Designing a nanobody against a DUF2202 domain-containing protein

The starting design is a 123-residue nanobody, modeled against a DUF2202 domain-containing protein from Hyphomonas sp. All structures and binding outcomes here are computed, and none has been checked by experiment.

Target sequence: MVPATSAAQAPLPEPVIEALHLALADERHALATYTIVLDRFGDVRPFINIARAEQRHIDALLPLYQRYGVAVPVDETEIDPRTETLDLKGLCEIGVAAEIENVRLYDEDLLPRVQNYPDIARVLNALRDASANNHLPAFQRCVARSGRPGYGAGGGRK

Starting nanobody: QVQLQESGGGLVQAGGSLRLSCTASGRTSLILTMGWFRQAPGKDREFVAAINLDDGSTDNAGSVKGRFTISRDNAKNTVYLQMNSLKPEDTAVYYCAASYSGYRLRESDYKYWGQGTQVTVSS

Predicted structure:
Amino acid sequence: MVPATSAAQAPLPEPVIEALHLALADERHALATYTIVLDRFGDVRPFINIARAEQRHIDALLPLYQRYGVAVPVDETEIDPRTETLDLKGLCEIGVAAEIENVRLYDEDLLPRVQNYPDIARVLNALRDASANNHLPAFQRCVARSGRPGYGAGGGRK
Amino acid sequence: QVQLQESGGGLVQAGGSLRLSCTASGRTSLILTMGWFRQAPGKDREFVAAINLDDGSTDNAGSVKGRFTISRDNAKNTVYLQMNSLKPEDTAVYYCAASYSGYRLRESDYKYWGQGTQVTVSS
């Protein structure tokens, strides 16, 4: 938990603010999507574990908004209608593609914008690493087992 | 998606005890935090106590520390507020609240709210 007595910070450049908004929107979109999967299929892995992680990622971003005095955007997440119709294998395939694109977004766009802000970079790197090292492999295992629930090591709180 | 049902409120004499219960139903698997707030007539709603459902850690408002204890029974999706040594100033409507977030001290941290249960402490 970050102490409430943080020193006043200089205004963030607009590209850095946009990076925060993109990261937050991505986490909100993932959480909303996986919540629907859980509504349809129950607490199936990897979705239950990844959904919990997405909330923790949102929790990790919000102190940066407070520290820098940036207003938190209203959550306007819209769900891809295919979330309601695909089977678990199809949803895991979507998850694989989304995590690959997410890592690329961080590496090629978001992280370069924030390299001069170590506190922001630390959080964004952690989110990028969760996608690359935890979420992507968990979805890949799901695809390999044709969407059947997994019970071993994999996604979790990050 | 999450419904919260409080119970256990009522009238009690000062110095007495009550135990409030709050049971969550619906999509409870994403709930990380549950807590209690209270609102006396003409006053703002204030934090009372909260518990993290995964690790059992708790927070209590200073005004109730040592007198109120929050606890959980995850198998029943229920949290309890044991209120001992009640004072007339504890009279309020007590609200159960739940959140997916680990932040738990502020009203704005909570997404789901119960209807409230009245606690009245007579002198």
């Amino acid at each position: 938990m970050v102490p409430a007595t943080s020193a006043a910070q200089a205004p963030l450049p607009e590209p850095v603010i946009e990076a925060l908004h993109l990261a937050l929107a991505d986490e909100r979109h993932a959480l909303a999507t996986y919540t629907i999967v859980l509504d349809r299929f129950g607490d199936v892995r990897p979705f239950i574990n990844i959904a919990r992680a997405e909330q923790r990622h949102i929790d990790a971003l919000l102190p940066l908004y407070q520290r820098y005095g940036v207003a938190v955007p209203v959550d306007e997440t819209e769900i891809d209608p295919r979330t309601e119709t695909l089977d678990l294998k199809g949803l895991c395939e979507i998850g694989v593609a989304a995590e690959i694109e997410n890592v690329r977004l961080y590496d090629e766009d978001l992280l370069p914008r924030v390299q001069n802000y170590p506190d922001i970079a630390r959080v964004l790197n952690a989110l990028r690493d969760a996608s690359a090292n935890n979420h992507l492999p968990a979805f890949q295992r799901c695809v390999a087992r044709s969407g059947r629930p997994g019970y071993g090591a994999g996604g979790g709180r990050k | 998606q999450v419904q919260l049902q409080e119970s256990g409120g009522g009238l009690v004499q000062a110095g007495g005890s009550l135990r409030l219960s709050c049971t969550a139903s619906g999509r409870t698997s994403l709930i990380l935090t549950m807590g209690w707030f209270r609102q006396a007539p003409g006053k703002d709603r204030e934090f009372v106590a909260a518990i993290n459902l995964d690790d059992g850690s708790t927070d209590n408002a200073g005004s109730v520390k040592g007198r109120f204890t929050i606890s959980r029974d995850n198998a029943k999706n229920t949290v309890y507020l044991q209120m001992n040594s009640l004072k007339p100033e504890d009279t309020a409507v007590y609200y159960c609240a739940a959140s997916y977030s680990g932040y738990r001290l502020r009203e704005s941290d909570y997404k789901y709210w119960g209807q409230g249960t009245q606690v009245t402490v007579s002198s």

Residues are numbered sequentially along each chain, without an antibody numbering scheme. The nanobody sits on a mostly helical surface, chiefly through its CDR1 and CDR3 loops. In CDR1, Arg27 forms salt bridges with target Asp39 and Asp43 and lies against target Leu38, hydrogen bonding to its backbone. Ser29 hydrogen bonds to target Asp43 and Arg52, while Leu30 rests against target Leu38 and Ile48.

In CDR3, Tyr100 leans on target Gln55, and Ser101, Gly102 and Tyr103 all hydrogen bond to target Asp59. CDR2 contributes Asp54, which touches target Arg157. Each step makes replacements in the best design so far and is judged against it.

1. What happens with S29N+L32F+S101E? Predicted binding is far weaker, and the variant has no reliable modeled position on the target. Binder Ser29 and Ser101 had hydrogen bonded to target Asp43 and Asp59, respectively, while Leu32 had no steady contact. Glutamate at 101 would bring a negative charge near Asp59, a plausible source of repulsion, but the three replacements cannot be judged separately.

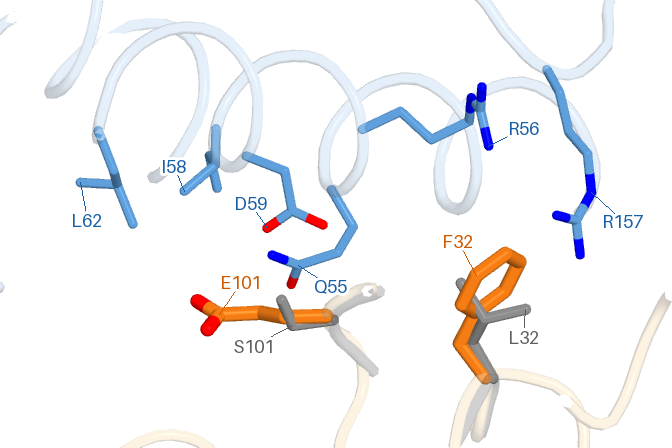
S101E and L32F are laid onto the earlier pose near target Gln55, Ile58 and Asp59, with old side chains gray, new ones orange and target residues blue. Throughout, dashed lines are the polar contacts of just the one model drawn; some don't hold up in repeat predictions, and the text doesn't count them.

2. How does Y100H fare in CDR3? It is predicted to diminish binding greatly. Binder Tyr100 lay against target Gln55, and with histidine the complex can no longer be modeled with confidence. The smaller, more polar ring may offer too little nonpolar surface for this part of the helical face.

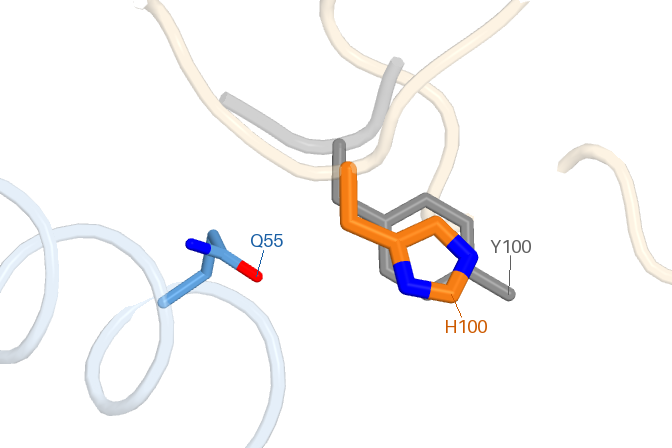
Y100H is shown with target Gln55.

3. What does Y103K do? The variant is predicted to bind much worse, with no dependable placement. Binder Tyr103 had rested on target Asp59 and hydrogen bonded to its backbone. Lysine might seem a natural partner for an aspartate, but a nearby opposite charge does not guarantee a salt bridge, and it may not make up for the lost ring contacts in this design.

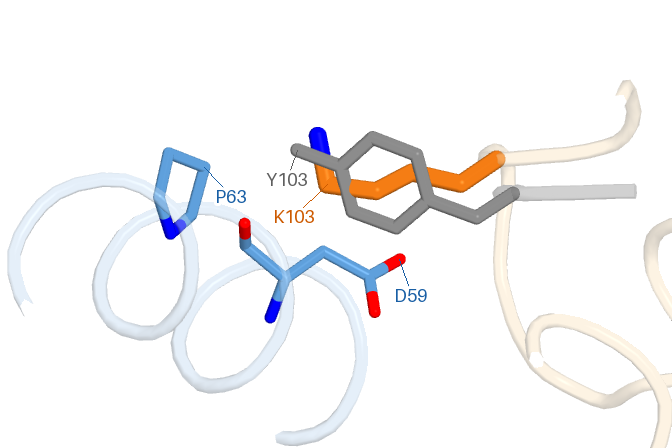
Y103K is shown with target Asp59 and Pro63.

4. What is the effect of R27D+S29T+Y103R? Predicted binding is much weaker, and the docking becomes uncertain. Binder Arg27 had paired with target Asp39 and Asp43, so aspartate there probably turns attraction into repulsion. The hydrogen bonds of Ser29 and the hold of Tyr103 on target Asp59 are also at stake, so no single replacement can take the blame.

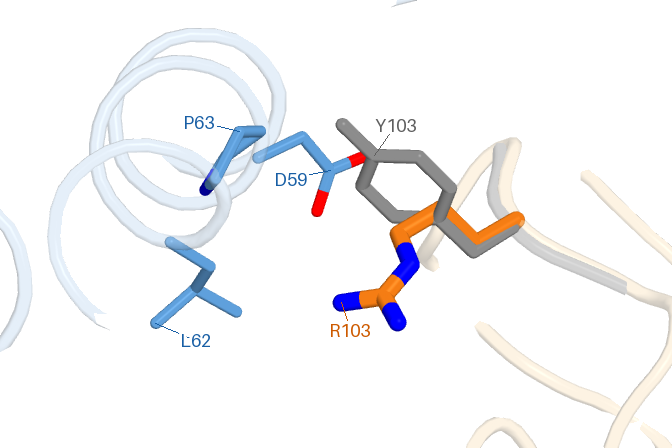
Y103R is laid onto the earlier pose beside target Asp59, Leu62 and Pro63.

5. How does CDR3 respond to Y100M+S101L+Y103N? The combination is predicted to boost binding, and it becomes the best design so far. Where binder Tyr100 leaned on target Gln55, Met100 reaches target Leu31 and hydrogen bonds to Gln55 through its backbone. Leu101 trades the serine's hydrogen bond for packing against target Ile58 and Asp59, while Asn103 only grazes Asp59.

In CDR1, Leu30 and Leu32 now touch target Gln55, Leu30 adding a backbone hydrogen bond, and Ser29 loses its bond to target Arg52. Covering the target's nonpolar Leu31 and Ile58 is a likely benefit, though this step cannot divide the credit.

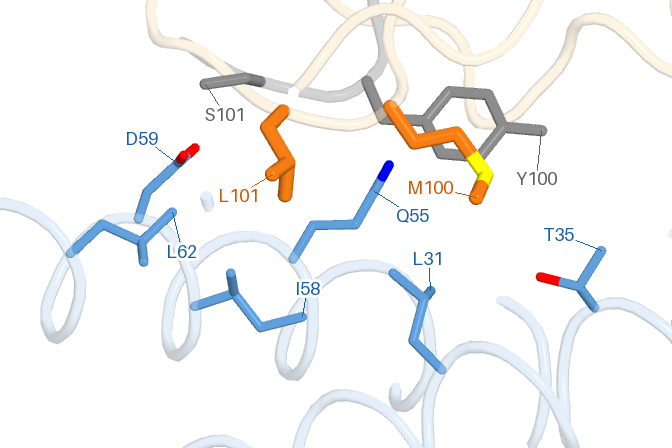
S101L and Y100M are shown with target Leu31, Thr35, Gln55, Ile58, Asp59 and Leu62.

6. What follows from L32T in CDR1? Predicted binding is stronger, and the replacement is carried forward. Binder Leu32 lay against target Gln55, which threonine hardly reaches. Contacts also lapse between binder Leu101 and target Asp59, and between binder Arg106 and target Leu62. These losses do not explain the gain, though a smaller, polar side chain may sit more comfortably at this spot.

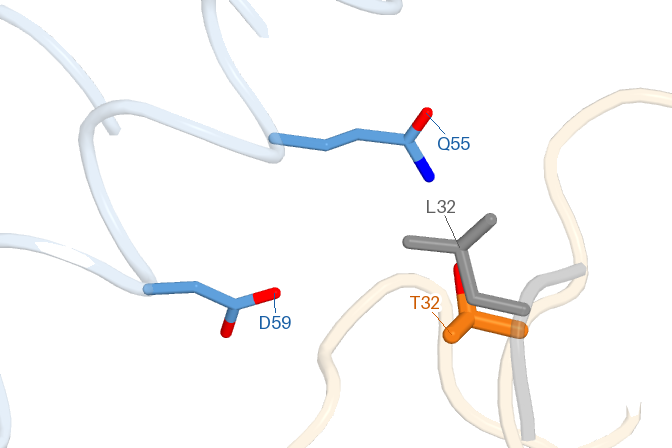
L32T is shown with target Gln55 and Asp59.

7. What comes of L101K? It is predicted to diminish binding sharply, leaving no trustworthy model of the complex. Binder Leu101 had nestled against target Ile58. Although target Asp59 is close by, lysine probably puts a charge against a nonpolar patch, where shedding its surrounding water is costly.

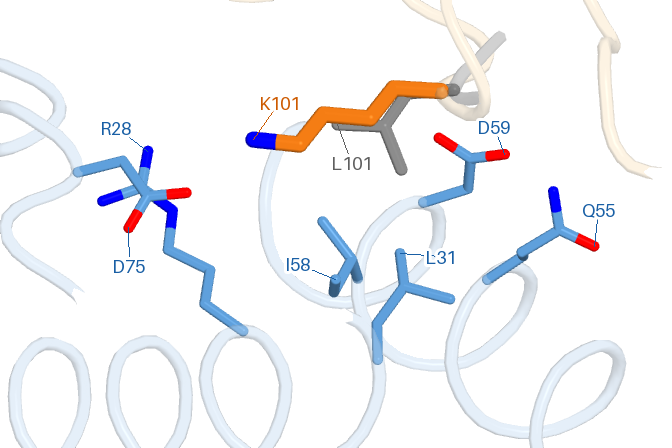
L101K is laid onto the earlier pose among target residues including Leu31, Ile58 and Asp59.

8. Which way does T32R move binding? This variant is predicted to bind worse. Binder Thr32 only brushed target Gln55, whereas arginine lies against it and forms a salt bridge with target Asp59. The added contacts do not account for the result. Threonine has now outperformed both leucine and arginine, which suggests that bulk here carries a cost.

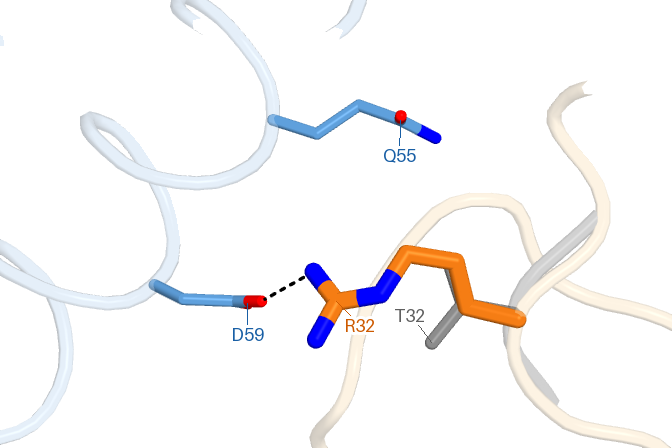
T32R is shown with target Gln55 and Asp59.

9. What happens with R27L? Predicted binding is far weaker, and the nanobody has no well-defined position. Binder Arg27 had touched target Leu38 and Asp39, hydrogen bonding to the backbone of the former and forming a salt bridge with the latter. Leucine could offer nonpolar contact but neither polar interaction, so the arginine's charged tip appears to be an anchor.

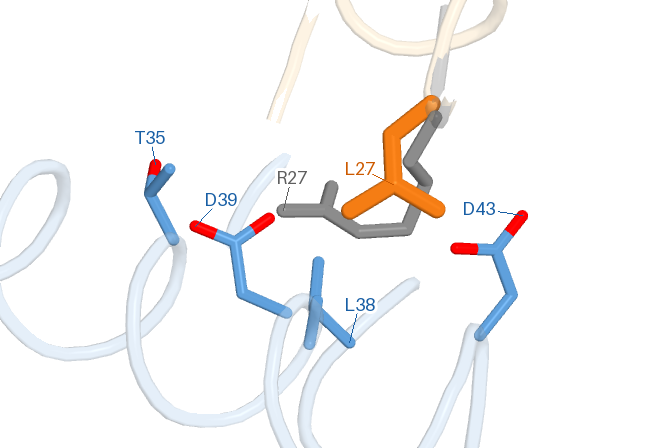
R27L is laid onto the earlier pose near target Thr35, Leu38, Asp39 and Asp43.

10. How does G102S fare in CDR3? It is predicted to boost binding and joins the best design so far. Binder Gly102 hydrogen bonded to target Asp59 through its backbone. Serine keeps that bond and adds one from its hydroxyl, a compact donor well suited to a carboxylate. This may outweigh the accompanying loss of a salt bridge between binder Lys111 and target Asp75.

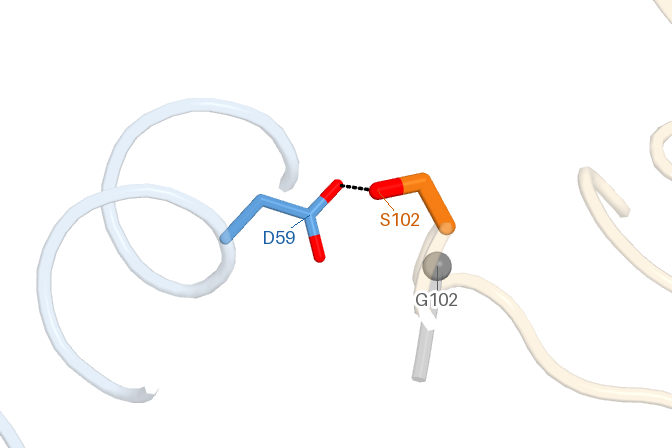
G102S is shown with target Asp59.

11. What does T32A+M100Y+S102E do? The design is predicted to bind far worse and cannot be placed reliably. The replacements remove binder Thr32 from the fringe of target Gln55, Met100 from target Leu31 and the Ser102 hydroxyl from target Asp59. Glutamate facing aspartate is a likely source of repulsion, but its share of the loss is not isolated.

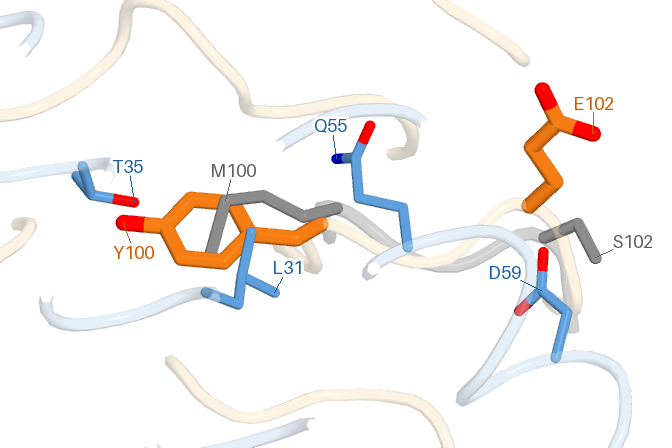
M100Y and S102E are shown with target Leu31, Thr35, Gln55 and Asp59.

12. What is the effect of L101T? Predicted binding is much weaker, with no convincing docked arrangement. In the best design so far, binder Leu101 touches target Ile58 and Asp59. Threonine is shorter and more polar, and probably covers Ile58 poorly. The starting design did dock with serine here, so the reliance on leucine may belong to the remodeled loop.

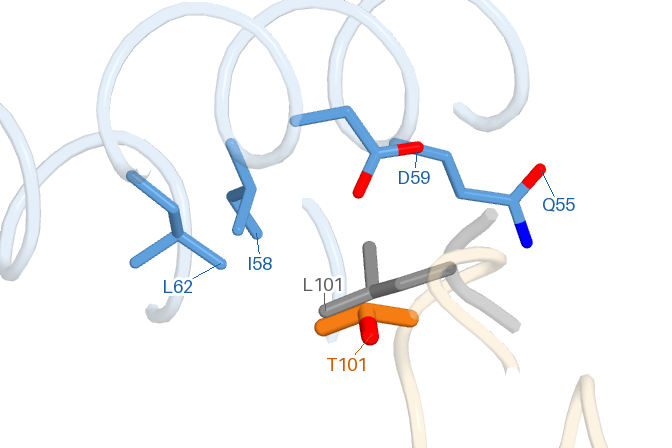
L101T is shown with target Gln55, Ile58, Asp59 and Leu62.

13. What results from S102L+N103M+Y112R? Together they are predicted to diminish binding greatly, and the binding geometry is left unresolved. Binder Ser102 had hydrogen bonded to target Asp59, while Asn103 and Tyr112 only skimmed target Asp59 and Thr35, respectively. Leucine cannot supply the serine's side-chain bond, which may matter, although the other replacements could contribute too.

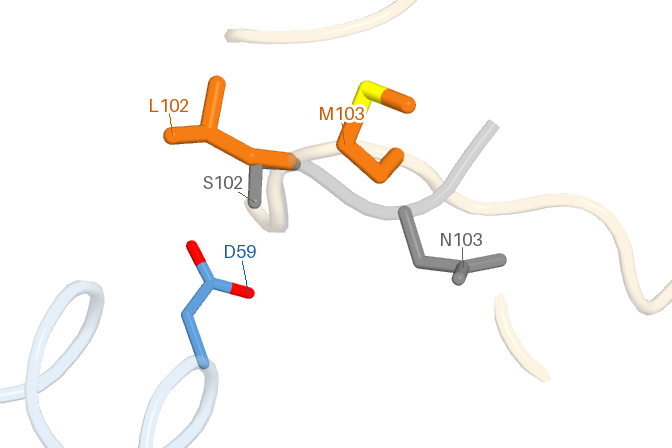
S102L and N103M are laid onto the earlier pose beside target Asp59.

14. What happens with I31T in CDR1? Predicted binding is essentially unchanged, so isoleucine stays. Neither side chain at binder position 31 makes steady contact with the target, which fits the neutral result. The salt bridge between binder Lys111 and target Asp75 returns, with no evident benefit.

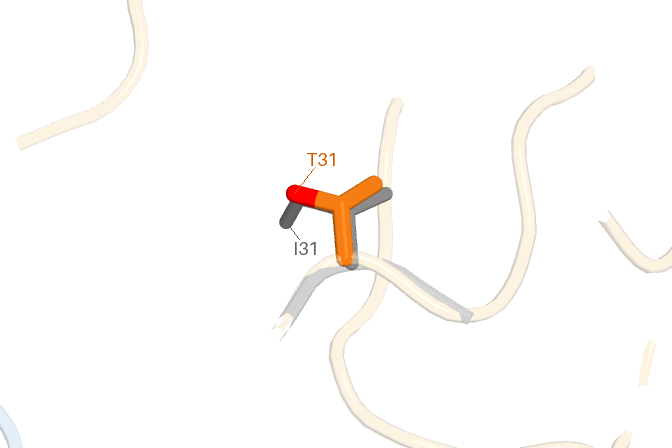
I31T is shown with no target residue close enough to be drawn.

15. How does R104W fare in CDR3? It is predicted to bind worse. Neither binder Arg104 nor the tryptophan touches the target steadily, so direct contacts offer no explanation. The bulky ring might alter the loop's shape, or losing a positive charge might lessen attraction to the acidic residues of the site.

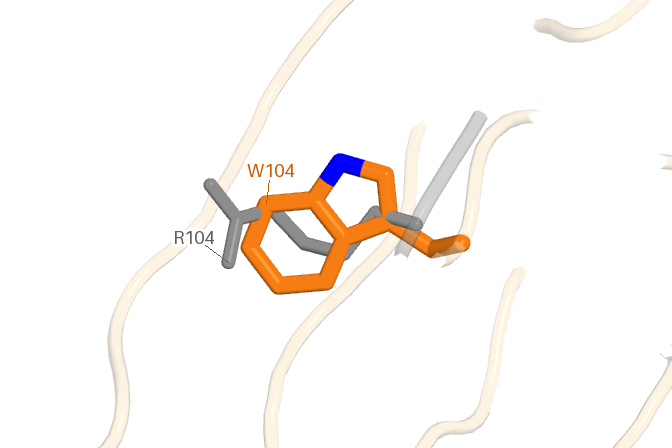
R104W is shown with no target residue near enough to appear.

16. What does M100F do? Predicted binding is weaker. Like binder Met100, phenylalanine touches target Leu31 and makes the backbone hydrogen bond to target Gln55, and it also reaches target Thr35. The wider contact brings no advantage, perhaps because a rigid ring adapts to this surface less well than a flexible methionine.

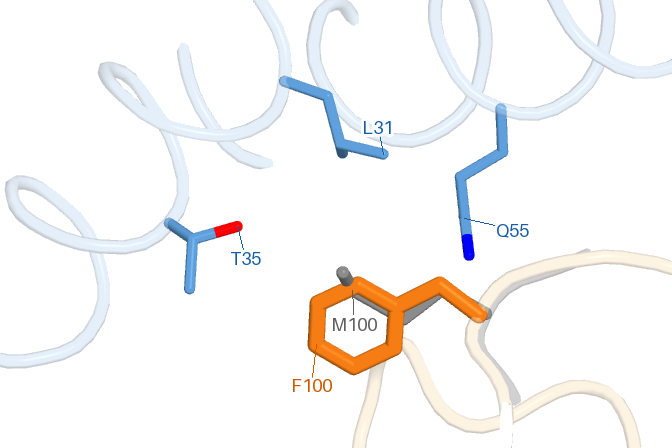
M100F is shown with target Leu31, Thr35 and Gln55.

17. What is the effect of M100Y alone? It is predicted to diminish binding. Tyrosine keeps the contact of binder Met100 with target Leu31 and the backbone bond to target Gln55, and also leans on Gln55. This comparison isolates a preference for methionine over the original residue in the present design, again consistent with a flexible chain fitting better than a ring.

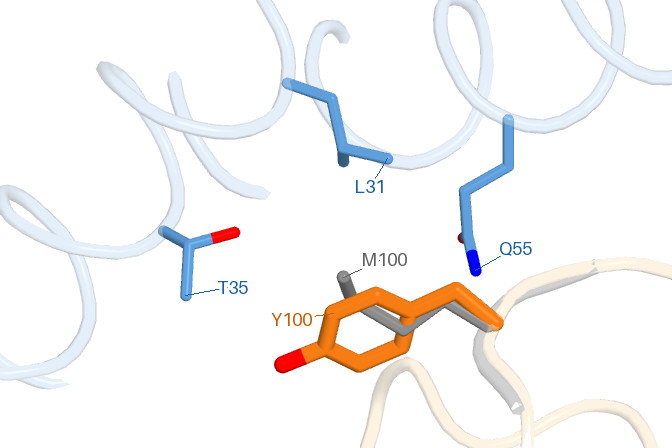
M100Y is shown with target Leu31, Thr35 and Gln55.

The best design overall comes from step 10 and carries L32T+Y100M+S101L+G102S+Y103N. It is predicted to bind far better than the starting nanobody, and its interface is modeled with confidence.

Final nanobody: QVQLQESGGGLVQAGGSLRLSCTASGRTSLITTMGWFRQAPGKDREFVAAINLDDGSTDNAGSVKGRFTISRDNAKNTVYLQMNSLKPEDTAVYYCAASMLSNRLRESDYKYWGQGTQVTVSS

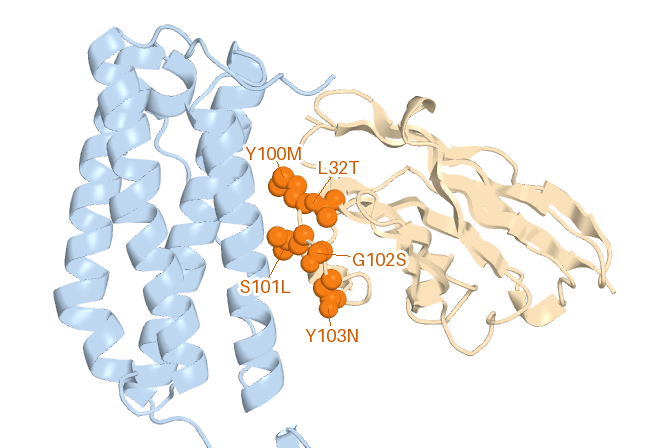
The final complex is shown with the target pale blue, the binder pale orange and the side chains that differ from the start as orange spheres.

The predictions favor a binder that holds acidic residues at both ends of the site and covers the nonpolar surface between them. In CDR1, that means arginine at 27 to pair with target Asp39. The final model also keeps Ser29 bonded to target Asp43, and Leu30 against target Leu38, Ala51 and Gln55, though neither was varied alone. At 32, small, polar threonine is preferred to leucine or arginine.

In CDR3, the predictions favor flexible, nonpolar methionine at 100 against target Leu31, with its backbone bonded to target Gln55. They favor leucine at 101 over target Ile58, and a small hydrogen-bond donor, serine, at 102 for target Asp59. Arg106 adds contact with target Leu62. Asn103 is carried along without separate evidence of benefit, while Arg104 seems worth keeping despite making no steady contact.

The models argue against removing the charge at binder position 27, placing a ring at 100, or using lysine or threonine at 101. Lysine at 103 is disfavored in the starting design. Acidic side chains facing the target's aspartates also look risky, although they appear only in combinations. Extra contacts, even a salt bridge, do not by themselves make predicted binding stronger.